# Mutating a nanobody against a DUF7147 domain protein

The target was a DUF7147 domain-containing protein from Bacillaceae: MNQRVIKLGNGYADFFELMELAVTNQSRLIACFQLETLDDRISLGIVLKPAKHPSTFMPIYLCLEGFKRDSKRVHQFQEFANQEGHTLHTVAVKPLNLFYDDEQYARYLIGLLRSQRVLPPMG

The starting binder was a 114-residue nanobody: QVQLVESGGGLVQVGGSLRLSCVVSGSIPRANFLGWYRQAPGKRREMVADISSEGYTFYAGSVKGRFTISRDNAKKTSYLQMNNVKPEDTGVYYCRLDMIRSYWGQGTQVTVSS

This is the structural model for those sequences.
Amino acid sequence: MNQRVIKLGNGYADFFELMELAVTNQSRLIACFQLETLDDRISLGIVLKPAKHPSTFMPIYLCLEGFKRDSKRVHQFQEFANQEGHTLHTVAVKPLNLFYDDEQYARYLIGLLRSQRVLPPMG
Amino acid sequence: QVQLVESGGGLVQVGGSLRLSCVVSGSIPRANFLGWYRQAPGKRREMVADISSEGYTFYAGSVKGRFTISRDNAKKTSYLQMNNVKPEDTGVYYCRLDMIRSYWGQGTQVTVSS
Repeated sequence: MNQRVIKLGNGYADFFELMELAVTNQSRLIACFQLETLDDRISLGIVLKPAKHPSTFMPIYLCLEGFKRDSKRVHQFQEFANQEGHTLHTVAVKPLNLFYDDEQYARYLIGLLRSQRVLPPMG
Repeated sequence: QVQLVESGGGLVQVGGSLRLSCVVSGSIPRANFLGWYRQAPGKRREMVADISSEGYTFYAGSVKGRFTISRDNAKKTSYLQMNNVKPEDTGVYYCRLDMIRSYWGQGTQVTVSS
């Protein structure tokens, strides 16, 4: 299964885009997750099943490092996951600034999310 | 269509108490915040208090310990209990419903007199 991180940004409007994707694609929503760095930088993300087209990928939409642990958006996201009946996966991660580029970070993240059973294994 | 109507504003003496109410009509989105914002003349609108659909609260530092936000989801209503009011609490108080977009009420005036 081809899995692809799609970065939405780290601001208020980008969080609303994430929520709109989750709401409009509820039937494809398979996981909600929260990434936490040691210095309280929070990312929020969702995993969707592939669209019905042949040769499509599993998108992982991500708002990267734009939130704090007890912030309004984090609580809103946690409440959304709970209300939709999804386990919110909380995963400790290295901060983005330790990675050379976005592709290196995406590979790290996909591997980590697989090991935490947030994503299905390859294949 | 979502509409918000505030009530309970008025004149209150320094050190007194006042309770504001905000009734939401229409369909409320999931995973929302209901909040209160205020604006004094010549100043920006500022957050006073927010409460999530599950009851988690946020307060501006200037009102912490004096104001209490609560909500009744069955009545689609939020409340702002204002205790020990000060002259700087004077302003127009707006109710806000927040999820994918923000909805605002018309505002209710609170005037603190000495």

The site was mostly helical, comprising target Y12, F16, M19 and V23, a loop at D70 and S71, and a largely polar face from K72 to E84. Numbering is sequential along each chain and follows no antibody scheme.

All structures and binding effects were computed, not measured. Each step was compared with the best design so far, the incumbent.

## Step 1: S53T+E54L+Y56K

The predicted effect of S53T+E54L+Y56K on binding was negative. In the incumbent's CDR2, S53 and E54 hydrogen-bonded to target E79, and Y56 lay against target H75. The variant could not be placed reliably, and no single mutation could be blamed.

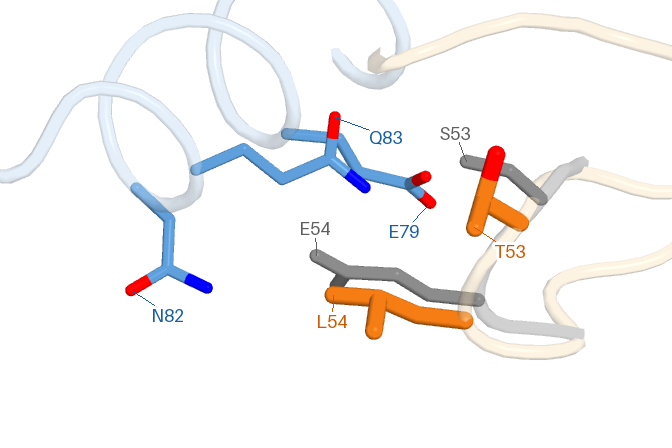
E54L and S53T near target E79, N82 and Q83, with old side chains gray, new ones orange and target residues blue. Only one of the repeated predictions is pictured each time, with dashes for its possible hydrogen bonds; some don't hold up in repeat predictions, and the text doesn't count them.

## Step 2: S102G

S102G against the incumbent gave the predicted advantage to the incumbent. S102, in CDR3, had no consistent target contact, and the variant's position was uncertain. Glycine may have loosened the loop, but contacts did not explain the result.

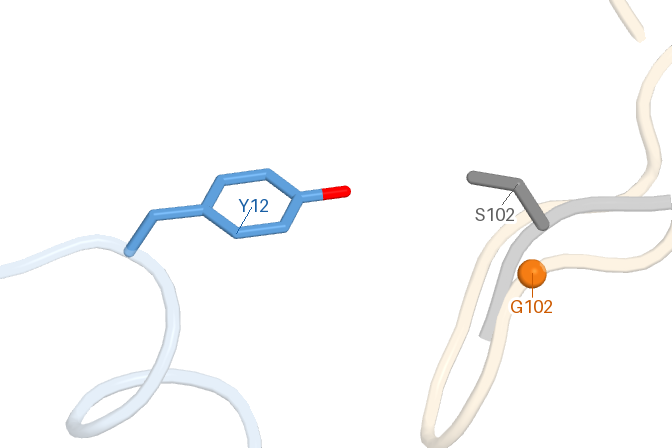
S102G with target Y12.

## Step 3: S53T+S102P

With S53T+S102P, the binder was expected to bind less tightly. Binder S53 had hydrogen-bonded to target E79 and Q83, while S102 had no regular partner. Both replacements restrict the backbone, but without a dependable bound structure the cause stayed open.

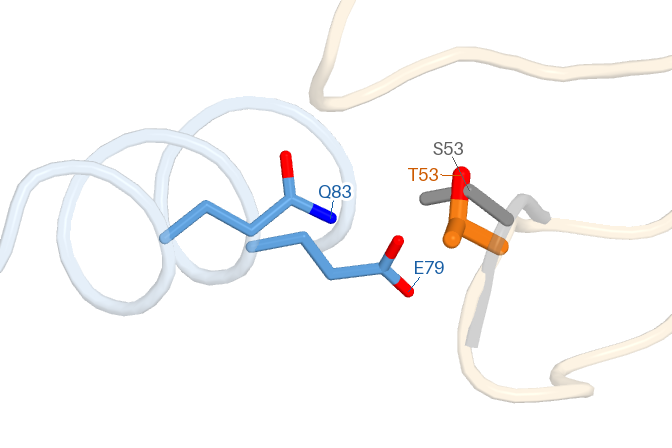
S53T beside target E79 and Q83.

## Step 4: F33Y

Under F33Y, predicted affinity fell sharply. F33, in CDR1, had rested against target K72 and Q76, and no convincing complex emerged with tyrosine. The added hydroxyl may have lacked room or a hydrogen-bonding partner.

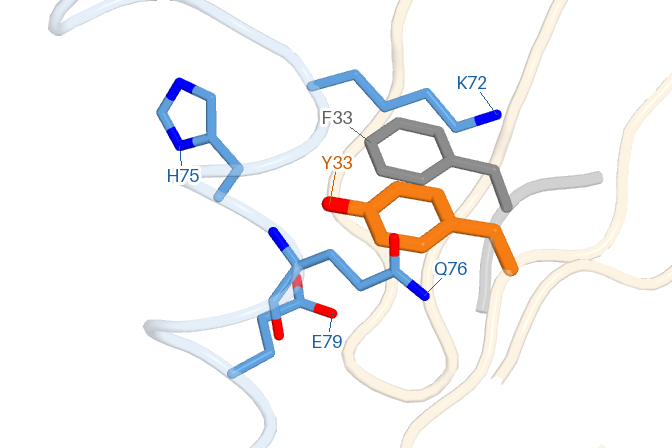
F33Y among target K72, H75, Q76 and E79.

## Step 5: D50Y+D98Y

According to the prediction, D50Y+D98Y bound far worse than the incumbent. D50 in CDR2 and D98 in CDR3 had both formed salt bridges with target K72, and D98 also engaged target R73 and Y12. The variant had no reliable placement, plausibly because bulky, neutral rings replaced the acids facing this basic patch.

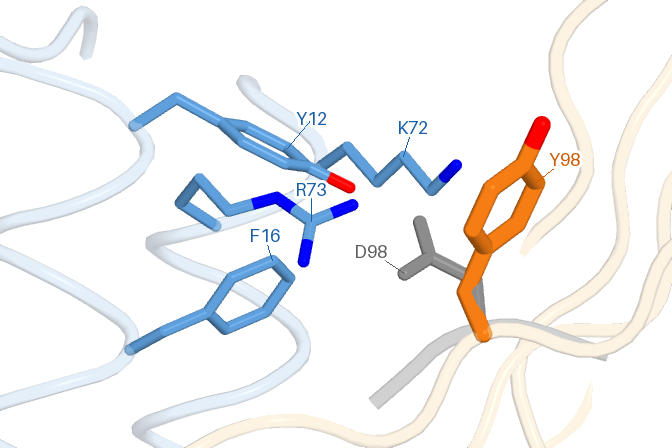
D98Y laid onto the earlier design's pose, with target Y12, F16, K72 and R73.

## Step 6: A31L

The modelled effect of A31L on binding was strongly negative. A31, in CDR1, had nestled against target E79 and F80, with its backbone hydrogen-bonded to Q76 and Q83. The variant's binding mode was unresolved. Leucine was probably too large for such a close approach.

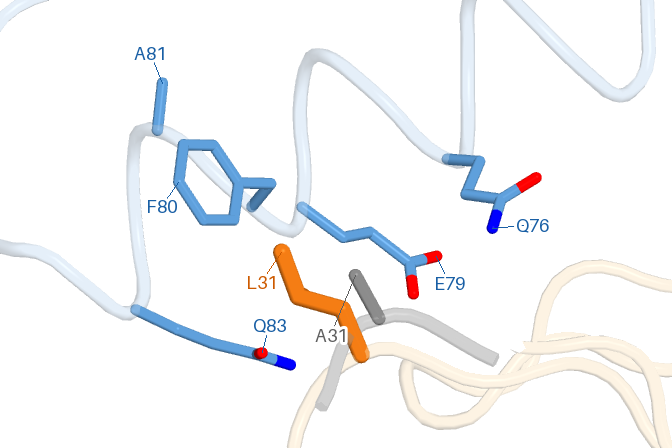
A31L laid onto the earlier design's pose, with target Q76, E79, F80 and Q83.

## Step 7: S52T

Between S52T and the incumbent, predicted binding favored the incumbent. S52, in CDR2, had hydrogen-bonded to target E79, and the variant gave no trustworthy complex. Threonine keeps the hydroxyl, so its extra methyl may have crowded the spot or turned that group away.

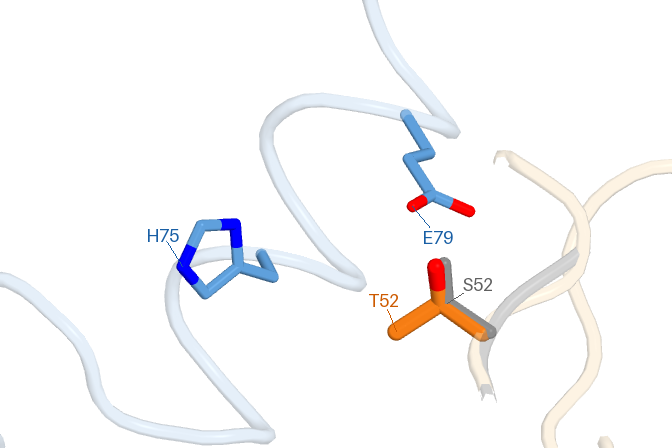
S52T laid onto the earlier design's pose, with target H75 and E79.

## Step 8: E54L+M99S

With E54L+M99S, the binder was expected to bind much less tightly. Binder E54 had hydrogen-bonded to target E79 and N82, while M99 in CDR3 only grazed target F16, M19, V23, R73 and Q76. The variant could not be positioned with confidence, and the two effects were inseparable.

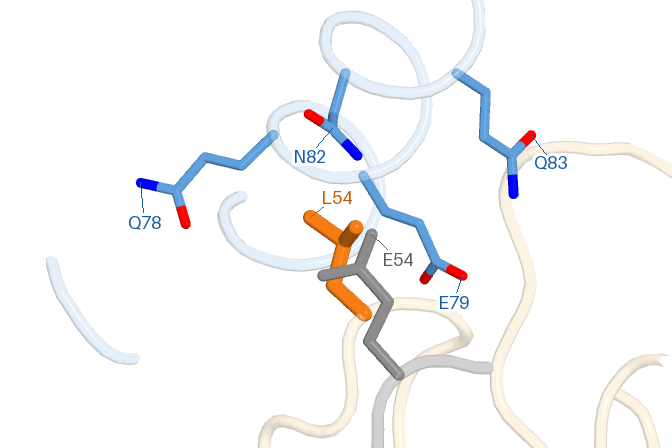
E54L near target E79, N82 and Q83.

## Step 9: M99S+S102P

Under M99S+S102P, predicted affinity rose, and the variant became the incumbent. In CDR3, methionine's glancing contacts gave way to a backbone hydrogen bond from S99 to target Q76, and P102 settled against target F16. Binder F33 also reached target H75, framework Y37 hydrogen-bonded to K72, and D98 pressed against R73.

A smaller residue and a rigid proline may have seated the loop better together. Each had appeared in a losing combination, so neither earned the credit alone.

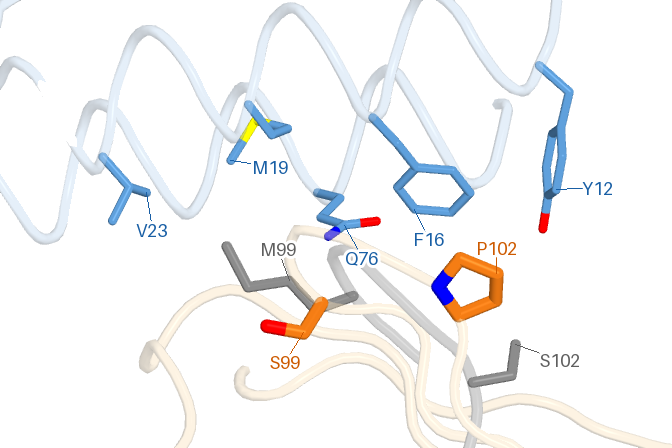
M99S and S102P with target Y12, F16, M19, V23 and Q76.

## Step 10: E54L+Y56V+P102S

The E54L+Y56V+P102S variant was predicted to bind far worse than the incumbent. It removed the binder's acid beside target E79, the ring against H75 and the proline against F16. No credible complex resulted, and the loss could not be apportioned.

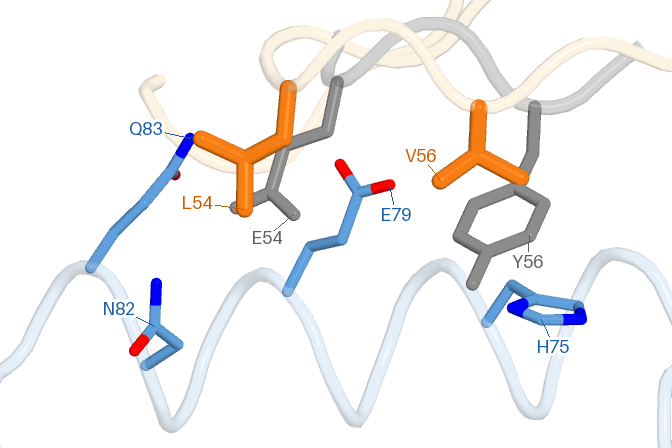
E54L and Y56V with target H75, E79, N82 and Q83.

## Step 11: S53T

The computed effect of S53T on binding was positive, and it was carried forward. T53 kept the backbone hydrogen bond to target E79 but lost serine's other bonds to E79 and Q83, so contacts did not explain the gain. Given steps 1 and 3, the benefit appeared to depend on the surrounding sequence.

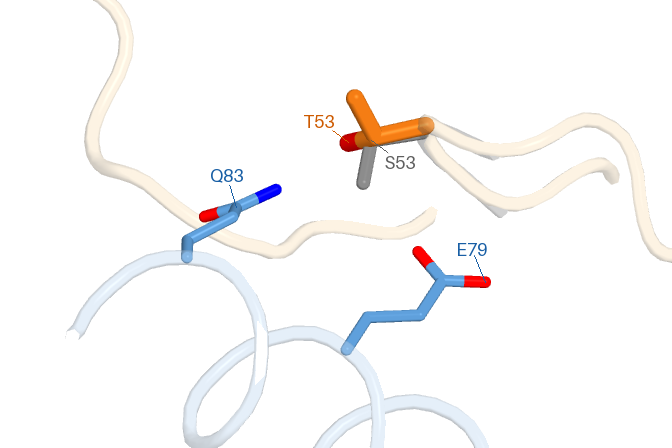
S53T with target E79 and Q83.

## Step 12: E54L

E54L against the incumbent left the incumbent ahead in predicted binding. L54 kept the backbone hydrogen bond and close contact with target E79 while removing a like-charge pairing. That should have been favorable, so the contacts offered no explanation.

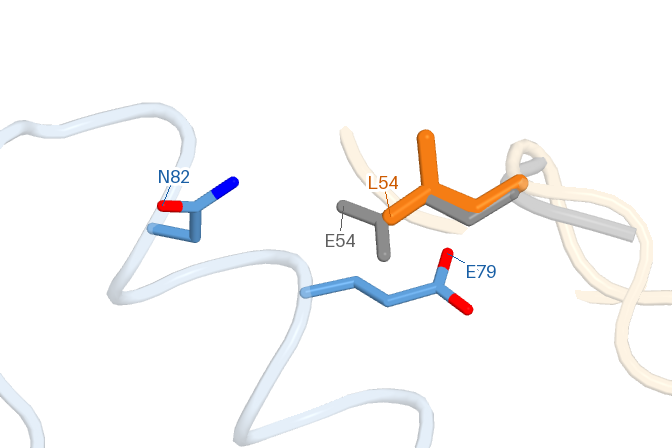
E54L beside target E79 and N82.

## Step 13: I100V

With I100V, the binder was expected to bind about as tightly, and the incumbent stayed. Valine at this CDR3 position touched target M19, E20 and V23, as isoleucine had, although binder F58 lost contact with H75. The extra carbon of isoleucine seemed to add little.

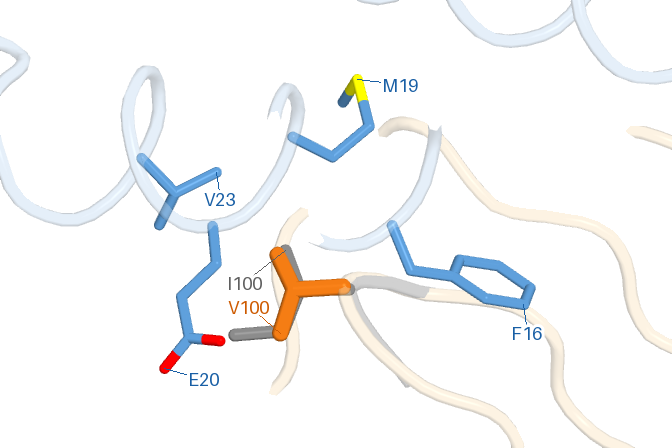
I100V with target F16, M19, E20 and V23.

## Step 14: P29L

Under P29L, modelled affinity went up, giving a new incumbent. P29, in CDR1, had made no lasting contact, whereas L29 reached target F80. Covering that aromatic ring with a hydrophobic side chain probably outweighed the lost contact between binder I100 and target M19.

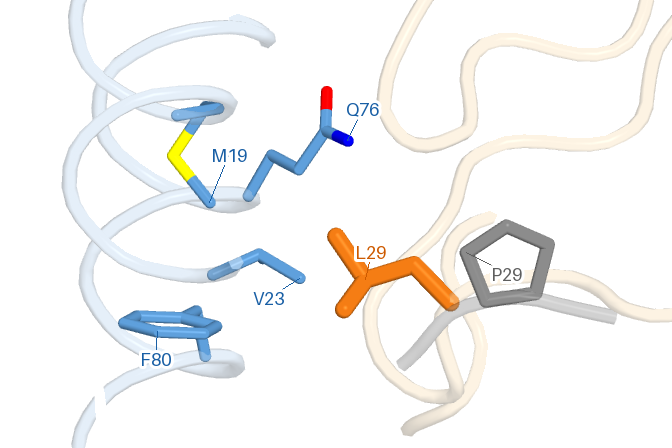
P29L with target M19, V23, Q76 and F80.

## Step 15: R30I+F33Y+S52K

According to the prediction, R30I+F33Y+S52K bound far worse than the incumbent. Binder R30, in CDR1, had formed a salt bridge with target E84, F33 had lain against K72, H75 and Q76, and S52 had bonded to E79. The variant's placement was uncertain. F33Y had been very costly alone, so this said little about the other two mutations.

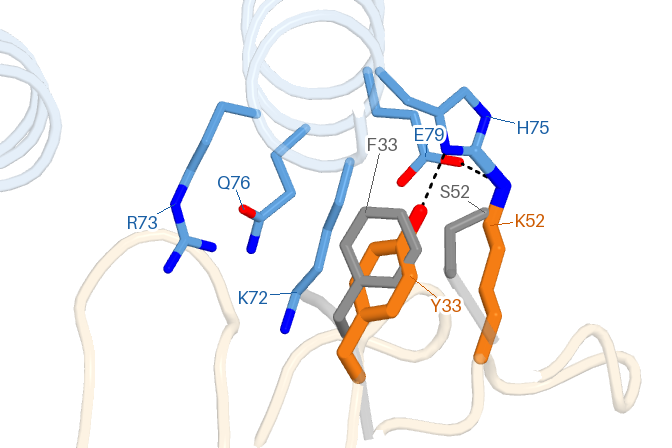
F33Y and S52K with target K72, H75, Q76 and E79.

## Step 16: Y56K

The predicted effect of Y56K on binding was about neutral, and it was not kept. K56 preserved tyrosine's contact with target H75 and added a salt bridge to D70. Target K72 regained its bridge with binder D98 but also came near the like-charged R96. An exposed salt bridge competes with water, so it may have only offset the lost ring.

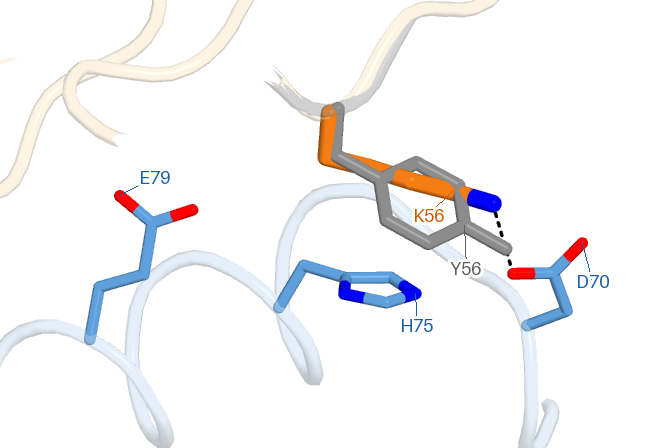
Y56K with target D70, H75 and E79.

## Step 17: D50I

Between D50I and the incumbent, the prediction heavily favored the incumbent. Binder D50 had sat against target K72 in a salt bridge, and no dependable complex formed with isoleucine. Consistent with step 5, this suggested that K72 needed an acidic partner here.

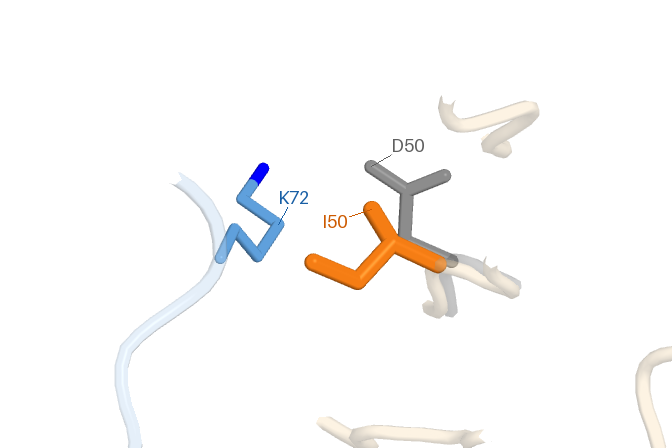
D50I laid onto the earlier design's pose, with target K72.

## Step 18: R101G

With R101G, the binder was expected to bind less tightly. Both arginine and glycine at this CDR3 position only brushed target F16. Binder D98 and R96 approached target K72 as in step 16, so contacts did not account for the loss. Added loop flexibility was a possible cause.

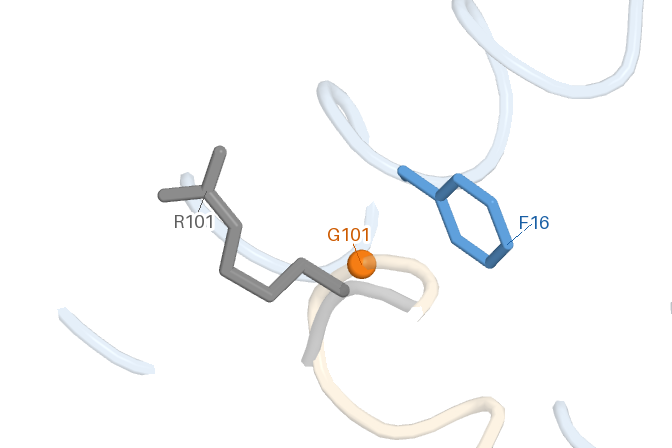
R101G beside target F16.

## Step 19: E54L+Y56K+T57I

Under E54L+Y56K+T57I, predicted affinity increased, and the variant replaced the incumbent. In CDR2, L54 gave up a hydrogen bond to target N82, shed the repulsion with E79 and lay against E79 and Q83. K56 bridged to target D70 and still touched H75, while I57, like threonine, made no consistent contact. Binder L29 extended to target V23, and backbone bonds from A31 to Q83 and from T53 to E79 were lost.

Separately, E54L had been unfavorable and Y56K neutral, and T57I was never tried alone. The gain belonged to the combination in this background, perhaps through a slight repositioning of CDR2.

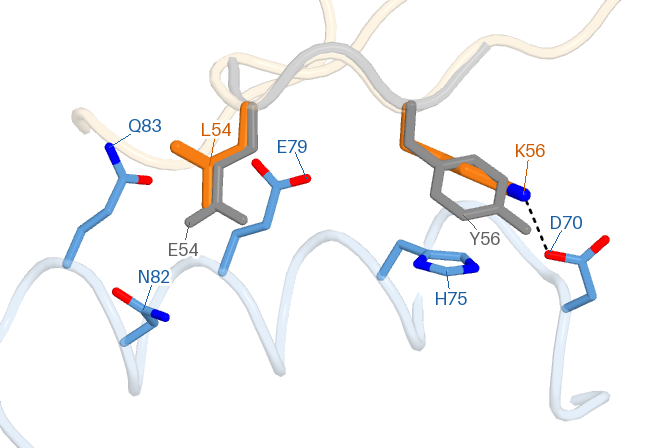
E54L and Y56K with target D70, H75, E79, N82 and Q83.

## The final design

The best design carried P29L+S53T+E54L+Y56K+T57I+M99S+S102P. It had a confidently modelled interface and was predicted to bind far better than the start.

Its sequence was: QVQLVESGGGLVQVGGSLRLSCVVSGSILRANFLGWYRQAPGKRREMVADISTLGKIFYAGSVKGRFTISRDNAKKTSYLQMNNVKPEDTGVYYCRLDSIRPYWGQGTQVTVSS

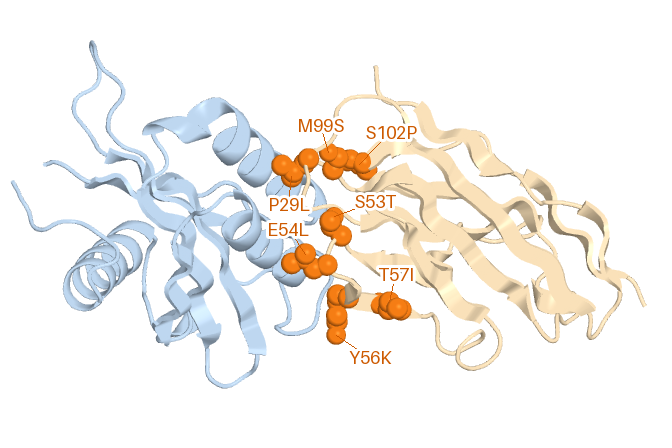
The final complex, with the target pale blue, the binder pale orange and side chains that differ from the start as orange spheres.

## What this target wants

The predictions favored acids facing target K72 and R73. Binder D50, joined by Y37, held K72, while D98 paired with R73 and, like R96, hydrogen-bonded to Y12. The evidence was clearest for D50, since D98 was never changed alone. Basic binder residues met the target's outlying acids, R30 at E84 and K56 at D70, though Y56K alone brought no gain.

Along the target helix from K72 to F80, the predictions favored a close fit: a small A31, an unbranched S52 bonding to E79, and phenylalanine at 33. Binder F58 covered target D70 to K72 and H75.

The target's hydrophobic patch suited nonpolar side chains, with binder L29 against F80 and V23, isoleucine or valine at 100 against V23, and P102, introduced with S99, against F16. S53T helped once that CDR3 pair was present, and L54 featured in a gain only alongside K56 and I57.

The predictions argued against leucine at 31, tyrosine at 33, threonine at 52, a hydrophobic residue at 50, and glycine at 101 or 102. They also favored retesting CDR2 and CDR3 mutations in combination, because several fared differently as the surrounding sequence changed.